The target is a ribosomal-protein-alanine N-acetyltransferase from Bacteroidota, possibly a single domain of the full protein. The binding site combines a long loop, a stretch of β-strand and neighbouring loop and helix residues. The binder is a nanobody, numbered sequentially along its chain rather than by an antibody scheme. All structures and binding outcomes here are computational estimates, and none has been measured.

Target sequence: MNLPPYDKFPEIDSETIILREIQDDDIKDVVEISFYDAMPALTVENAKEMQDRINLDYQNGSSIHWGIANKQTNQIMGTLGYYRGFDHGIGELGCVLKSEFYGKGFMTTAMKLAAEFGINYMVLQK

Starting nanobody: QVQLQESGGGLVQAGGSLRLSCAASGSVSSIDSMGWYRQAPGKQREFVAISHRDELYYAGSVKGRFTISRDNAKNTVYLQMNSLEPEDTAVYYCNVIRRYFMYWGQGTQVTVSA

Predicted complex (target, then binder):
């Protein structure tokens, strides 16, 4: 398997979205969709702490997490990733969109891209 | 996936009470977190109350006045709002986390008149 961390954070494109690294500038815009261990963020500081934990998990090779950005505007519309390690070649995906972006196929597109990355680049079994 | 429907909002006088409900439907096996947020005009959405795996959390501004509860058989979360103040006026949003997915409701308006 080819697991995180990587030399460069992998961006993944489609026609409508880009899966990219979440930056510090993004945190204020993702508070309403930030959670860790199924506990939602209560404040901006909470969301930053959660993102710091996610970044540590990436560096430890146990997760990879993307912002789902609009390709034209670079606006974050949601987040998605593999959360709880890759034991036995199994990756578990999660995804969340801001409610204003529901019903437009963005989640389906994002999950397809990440699943393809997991199978083809990370060489997960599932 | 999961669809959320809030109800129970409305107009009430200061000092009054309302009970909000949010029912989750669709793929609703074992929900980890259910809760409430609110957004007043011109302000950011803020946390109100959350039930996370039988632990309850309240914002300081509502502690002692609001009570969150769940009916797991119906996948429904409730917010009992007592001693309402005009500052509680907002759209109230239901929030649900199931595994690695988070869902928002469309919101229900609560208006507290002086």
């Amino acid at each position: 398997m080819n697991l995180p961390p990587y030399d460069k954070f992998p961006e993944i494109d489609s026609e409508t979205i880009i899966l990219r690294e979440i930056q510090d500038d993004d945190i204020k815009d993702v508070v309403e969709i930030s959670f860790y261990d199924a506990m939602p963020a209560l404040t901006v500081e909470n969301a930053k702490e959660m993102q710091d934990r996610i970044n540590l998990d990436y560096q430890n090779g146990s997760s990879i997490h993307w912002g789902i950005a609009n390709k034209q505007t670079n606006q974050i519309m949601g987040t998605l990733g593999y959360y709880r390690g890759f034991d036995h070649g199994i990756g578990e995906l999660g995804c969340v969109l801001k409610s204003e972006f529901y019903g437009k196929g963005f989640m389906t597109t994002a999950m397809k891209l990440a699943a393809e990355f997991g199978i083809n680049y990370m060489v997960l079994q599932k | 996936q999961v669809q959320l429907q809030e109800s129970g909002g409305g107009l009430v006088q200061a000092g009054g009470s309302l009970r909000l409900s949010c029912a989750a439907s669709g793929s609703v096996s074992s929900i980890d977190s259910m809760g409430w947020y609110r957004q007043a005009p011109g302000k950011q959405r803020e946390f109100v109350a959350i039930s996370h795996r039988d632990e309850l959390y309240y914002a300081g501004s509502v502690k002692g006045r609001f009570t969150i509860s769940r009916d797991n058989a119906k996948n429904t979360v409730y917010l009992q709002m007592n001693s309402l103040e005009p500052e509680d006026t907002a759209v109230y949003y239901c929030n649900v986390i199931r595994r690695y997915f988070m869902y928002w409701g469309q919101g229900t308006q609560v208006t507290v008149s002086a």

At the start, the binder's CDR2 lies along target loop residues D37 to P40. Its CDR3 reaches from target I33 and F35 across the strand around C95 to the polar patch of Y83, R84 and E92. Each candidate is built from the running best and compared with it.

## Candidate 1: S33I and Y57M

With S33I in CDR1 and Y57M in CDR2, the candidate underperforms by a wide margin in silico. Binder S33 only grazes target A38 and P40, while Y57 rests against target M39. No reliable pose emerges after the edits. Isoleucine may crowd the loop, or methionine may replace the ring poorly, but the pair cannot be separated. The starting design remains the running best.

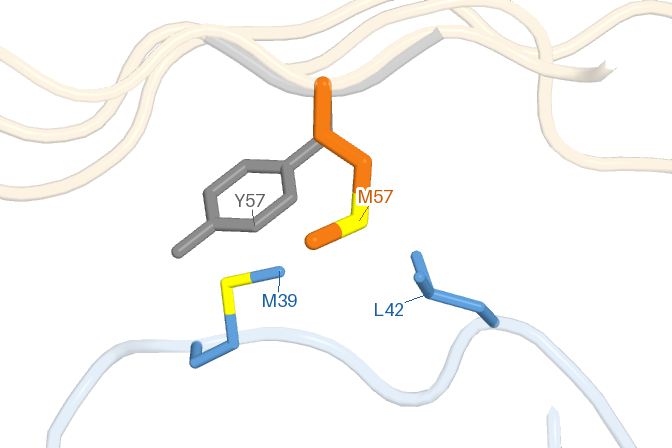
Y57M is overlaid on the earlier pose near target M39 and L42, with the old side chain gray, the new one orange and target residues blue. The close-ups each come from a single predicted structure, whose polar contacts are dashed; some don't hold up in repeat predictions, and the text doesn't count them.

## Candidate 2: H52Y

H52Y in CDR2 raises predicted affinity. Like the histidine, the tyrosine hydrogen-bonds to the backbone of target D37 and packs against A38 and M39. Elsewhere, binder Y100 gains a hydrogen bond to target E92, while binder R99 loses its salt bridge to that residue. The larger ring may cover the loop better, although its unchanged partners leave the cause uncertain. H52Y enters the running best.

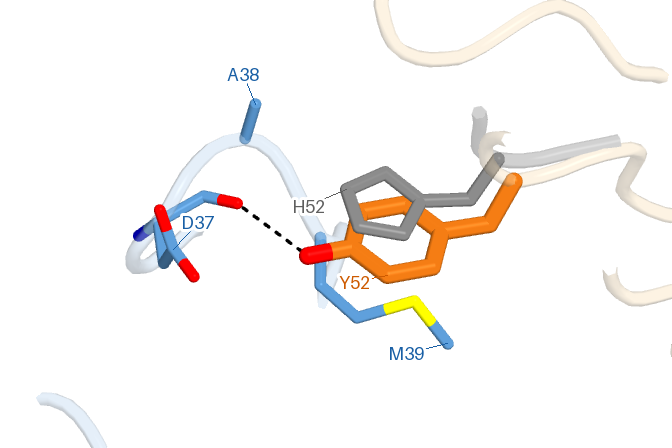
H52Y is shown with target D37, A38 and M39.

## Candidate 3: I97F

The CDR3 edit I97F gives much lower predicted affinity. The isoleucine sits against a nonpolar cluster of target F35, A38 and P40, and with phenylalanine the complex cannot be placed confidently. Both side chains are hydrophobic, which suggests that shape matters here and a rigid ring does not fit. I97 stays.

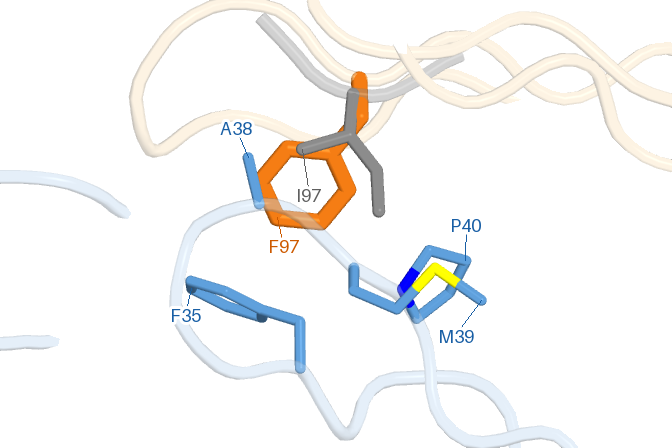
I97F is shown with target F35, A38, M39 and P40.

## Candidate 4: Y100G and F101R

Combining Y100G and F101R in CDR3 underperforms severely in silico. Binder Y100 packs against target Y83, R84 and E92, hydrogen-bonds to the latter two, and pairs its backbone with C95. Binder F101 lies on target L93, G94, C95 and M111. The variant has no dependable pose, plausibly because glycine removes the polar anchor while arginine brings charge onto a nonpolar surface. Neither edit is kept.

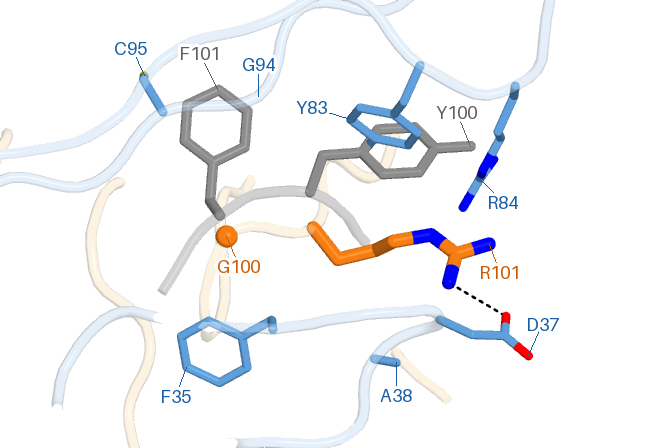
Y100G and F101R are shown with target F35, D37, A38, Y83, R84, G94 and C95.

## Candidate 5: Y100H and F101G

For Y100H with F101G, predicted affinity is far lower. The binding mode becomes uncertain, so new contacts cannot be assigned. Histidine could in principle still hydrogen-bond near target R84 and E92, but glycine has nothing to replace the ring lying on the strand and M111. That loss is a plausible cause, though it is not isolated. Both edits are dropped.

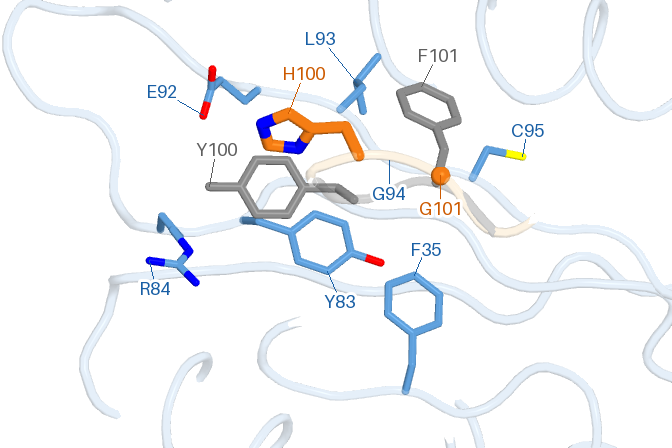
Y100H and F101G are overlaid on the earlier pose near target F35, Y83, R84, E92, L93, G94 and C95.

## Candidate 6: M102T

M102T in CDR3 sharply lowers predicted affinity. The methionine reaches target I33, F35 and V96, bridging loop and strand, whereas the threonine variant yields no trustworthy pose. A short, branched, polar side chain probably cannot fill this hydrophobic space. The binder keeps M102.

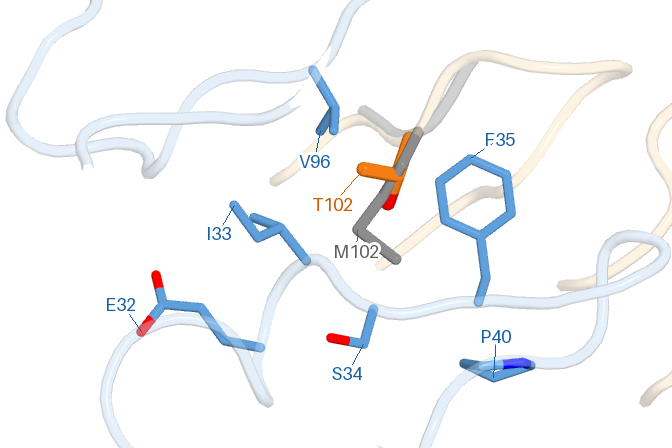
M102T is shown with target E32, I33, S34, F35, P40 and V96.

## Candidate 7: R99H

With R99H in CDR3, predicted affinity is essentially unchanged. Arginine and histidine alike only brush target F35 and A38. The arginine's salt bridge to target E92 is already absent from the running best, so there seems to be little to lose. R99 is retained.

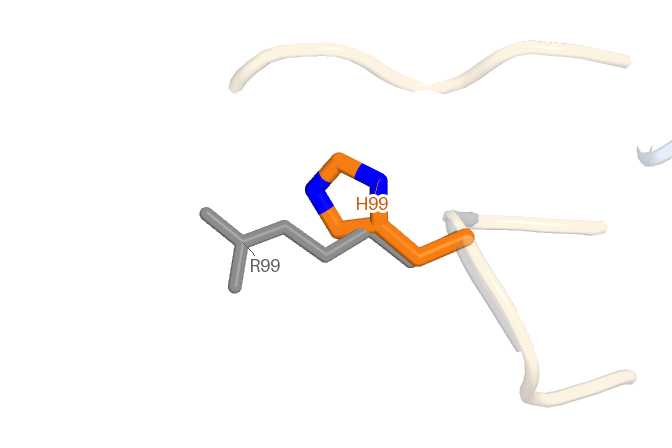
R99H is shown with no target residue near enough to draw.

## Candidate 8: R99W and F101V

The CDR3 pair R99W and F101V underperforms in silico. Tryptophan at binder position 99 stays as peripheral as the arginine. Valine at 101 gives up the packing on target L93, G94, C95 and M111 and merely skims F35. Binder Y100 also loses its backbone hydrogen bond with target C95, although binder Y57 picks up target L42. The contacts suggest that valine is too small to hold CDR3 against the strand. The running best is unchanged.

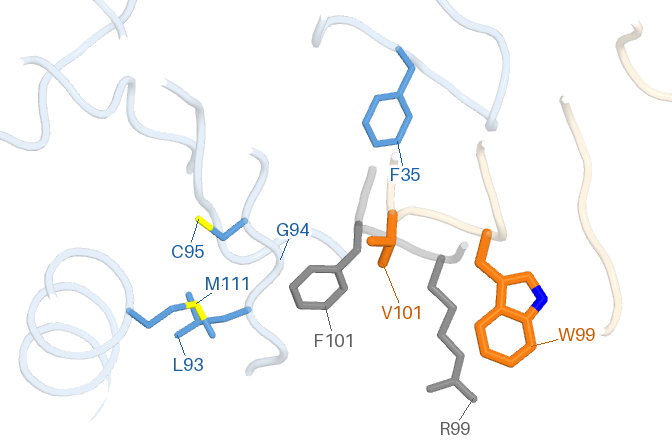
R99W and F101V are shown with target F35, L93, G94, C95 and M111.

## Candidate 9: R53G and F101N

Predicted affinity falls steeply with R53G in CDR2 and F101N in CDR3. Binder R53 forms a salt bridge with target D37 and a hydrogen bond to its backbone, neither of which a glycine can reproduce from a side chain. Asparagine puts a small polar group where F101 covers a nonpolar patch. Either change could explain why no convincing pose is found, and neither is carried forward.

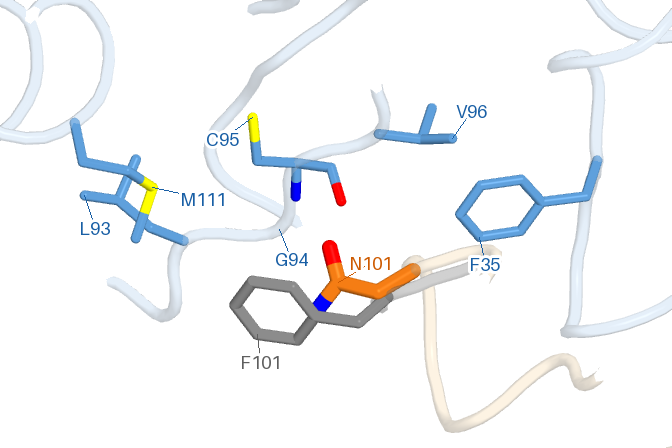
F101N is overlaid on the earlier pose near target F35, L93, G94, C95, V96 and M111.

## Candidate 10: D32Y and Y100G

D32Y in CDR1 together with Y100G in CDR3 underperforms heavily in silico. Binder D32 packs against target A38, where a tyrosine may be too bulky. Glycine at 100 removes the side chain that engages target Y83, R84 and E92, and may also loosen the loop. With no reliable pose, these remain possibilities. The pair is discarded.

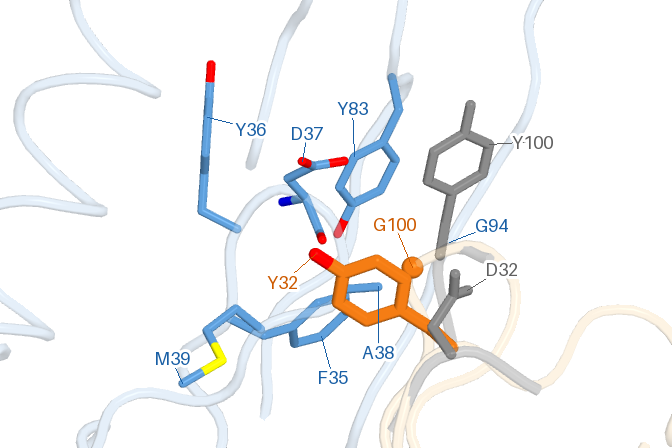
D32Y and Y100G are overlaid on the earlier pose near target F35, Y36, D37, A38, M39, Y83 and G94.

## Candidate 11: I97R and M102I

With I97R and M102I in CDR3, predicted affinity is much lower. Both original side chains touch target F35, and the variant cannot be positioned with confidence. Arginine would bring a long, charged group against target A38 and P40, while branched isoleucine may not reach I33 and V96 as methionine does. Binder I97 and M102 remain.

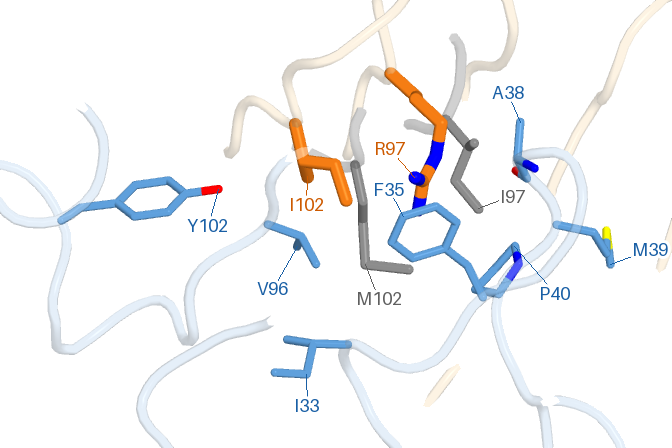
I97R and M102I are shown with target I33, F35, A38, M39, P40, V96 and Y102.

## Candidate 12: Y100N and F101W

The CDR3 pair Y100N and F101W outperforms the running best in silico. Asparagine no longer packs on target R84, but it preserves the hydrogen bonds to R84 and E92, the contact with Y83 and the backbone pairing with C95. It also adds a hydrogen bond to the backbone of target L93. Tryptophan covers the same L93, G94, C95 and M111 patch as phenylalanine, and binder R99 now lies against target R84 and E92, despite sharing R84's charge.

A compact polar residue beside a broader ring appears to suit this surface, though neither edit can be credited alone. Both join the running best.

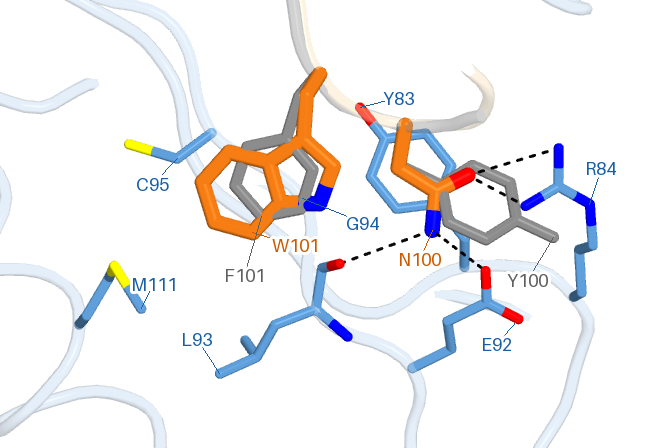
Y100N and F101W are shown with target Y83, R84, E92, L93, G94, C95 and M111.

## Candidate 13: I50L and M102Y

I50L in CDR2 and M102Y in CDR3 leave predicted affinity far lower. Leucine keeps the contact with target P40 and adds M39. Tyrosine retains target I33, F35 and V96, reaches P40 and hydrogen-bonds to the backbone of E32. Binder R99 comes away from target R84 and E92, but the contacts do not account well for so large a drop. Crowding around P40 is one possibility. Neither edit is kept.

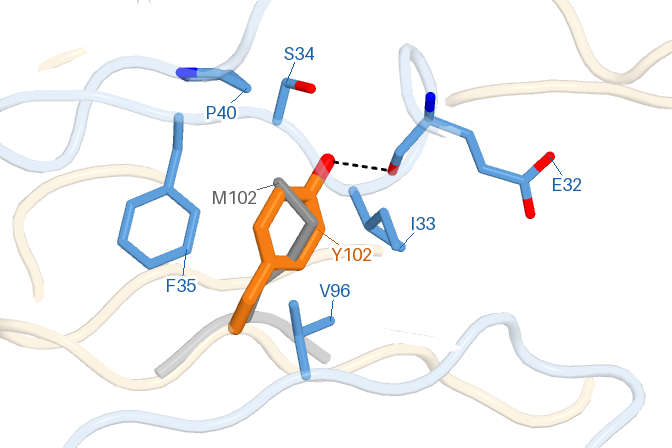
M102Y is shown with target E32, I33, S34, F35, P40 and V96.

## Candidate 14: D32I and M102Y

Pairing D32I in CDR1 with M102Y in CDR3 also underperforms greatly in silico. Binder D32 normally touches target A38, and M102 lies among target I33, F35 and V96, but this variant has no settled pose. M102Y has now fared badly with two different partners, hinting that the ring is a poor fit without proving it. The running best stands.

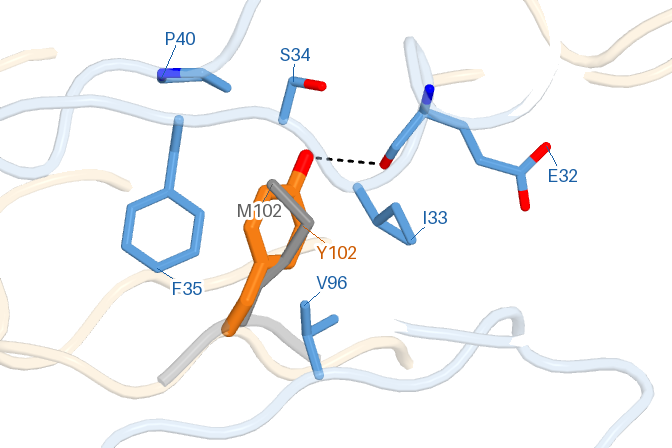
M102Y is shown among target E32, I33, S34, F35, P40 and V96.

## Candidate 15: S33A and I50S

Predicted affinity is higher with S33A in CDR1 and I50S in CDR2. Alanine, like the serine before it, only grazes target A38 and P40, and the new serine at 50 reduces packing on P40 to a light touch. Binder framework residues Y37 and R45 gain contact with target E32. Meanwhile Y37 loses its hydrogen bond to the backbone of target A41, and binder N100 stops packing on target E92.

Less bulk near P40 may let the binder settle differently, but the contacts offer no clear explanation and the edits are not separated. Both are carried into the running best.

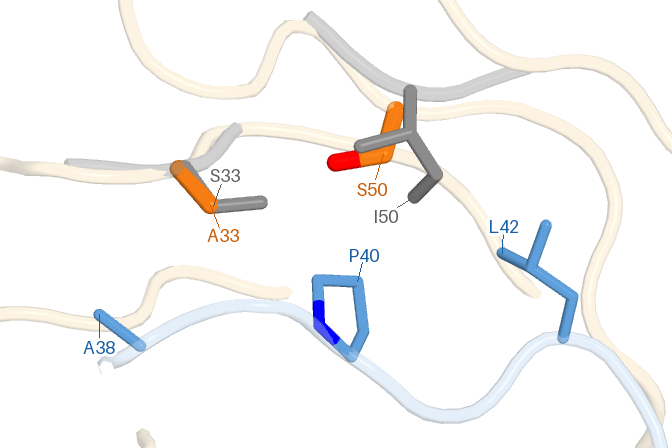
S33A and I50S are shown with target A38, P40 and L42.

## Candidate 16: I97S and N100I

The candidate with I97S and N100I in CDR3 underperforms markedly in silico. Serine withdraws hydrophobic bulk from target F35, A38 and P40, and isoleucine cannot make the asparagine's side-chain hydrogen bonds to target R84 and E92. No credible pose results, perhaps because each position now has the opposite polarity to what its surroundings favor. Both edits are set aside.

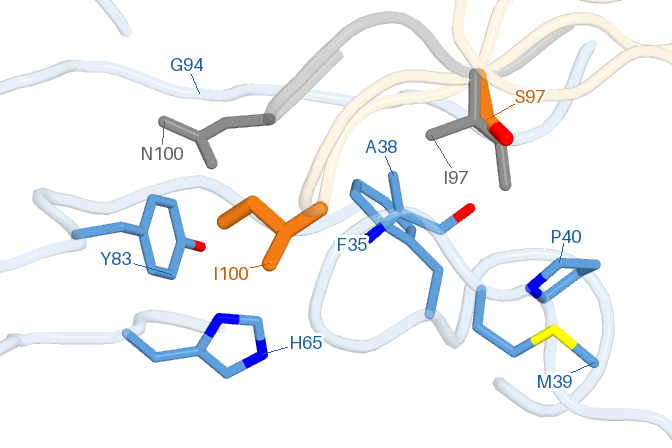
I97S and N100I are overlaid on the earlier pose near target F35, A38, M39, P40, H65, Y83 and G94.

## Candidate 17: R53Q and Y57K

In CDR2, R53Q and Y57K give much lower predicted affinity. The salt bridge from binder R53 to target D37 disappears, as does the packing of Y57 on target M39 and L42. Neither replacement holds a lasting contact, and binder Y37 leaves target E32. Losing both charge pairing and nonpolar cover probably weakens the hold on this loop. The running best is unchanged.

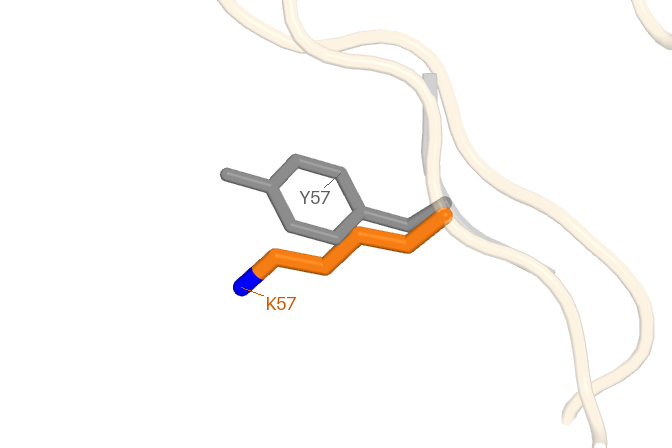
Y57K is shown with the old binder overlaid on the new pose and no target residue near enough to draw.

## Candidate 18: R53L and Y57F

R53L with Y57F, both in CDR2, underperforms by a large margin in silico. Phenylalanine preserves the packing on target M39 and L42, but leucine loses the salt bridge to D37 and finds no stable partner. A new salt bridge between binder R45 and target E32 does not make up the difference. The contacts point to the loss of R53 as the likelier cause, though it is never edited alone. Neither edit is adopted.

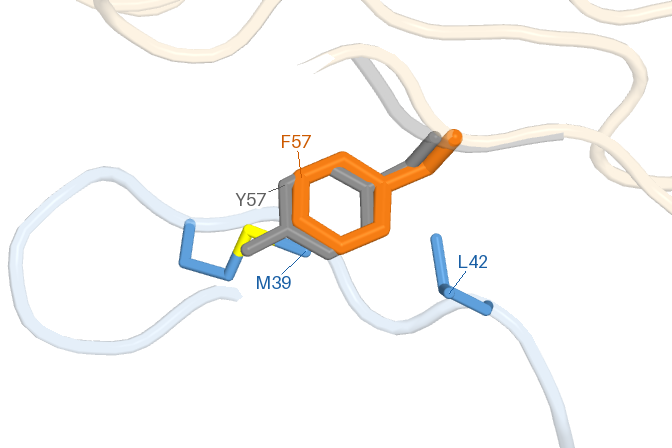
Y57F is shown with target M39 and L42.

## The overall best

Candidate 15 is the best design, carrying S33A, I50S, H52Y, Y100N and F101W. Its modelled interface is confident, and its predicted affinity is far higher than that of the starting nanobody.

Final nanobody: QVQLQESGGGLVQAGGSLRLSCAASGSVSSIDAMGWYRQAPGKQREFVASSYRDELYYAGSVKGRFTISRDNAKNTVYLQMNSLEPEDTAVYYCNVIRRNWMYWGQGTQVTVSA

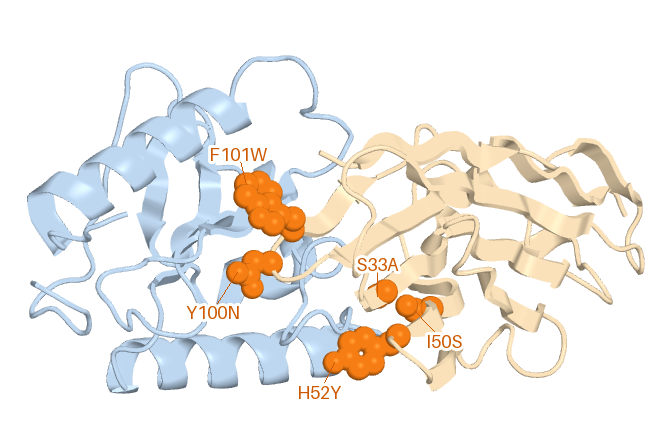
The whole final complex is shown with the target pale blue, the binder pale orange and side chains that differ from the start as orange spheres.

## What this target wants from a binder

The predictions favor a CDR3 that pairs its backbone with target C95 and matches each neighbouring patch. Binder I97 and M102 supply aliphatic packing around target F35, and even a single substitution at either is costly. Position 100 suits a hydrogen-bonding side chain facing target R84 and E92, and position 101 a large aromatic over the strand and M111, with N100 and W101 the best pair tried. Position 99 appears more tolerant, although its arginine forms a salt bridge with target E92 in the final model.

Along the target loop, the predictions favor binder Y52 against D37 to M39, R53 paired with D37, and an aromatic at 57 over M39 and L42. Small residues at binder positions 33 and 50 do well together near target P40. Binder framework residues F47 and W104 extend the interface to target L42 and Y102, respectively.

The changes to avoid, several judged only in pairs, are a ring or polar group at binder 97, replacement of M102, glycine or isoleucine at 100, a small or charged residue at 101, and loss of the positive charge at 53. Extra contacts alone do not ensure higher predicted affinity.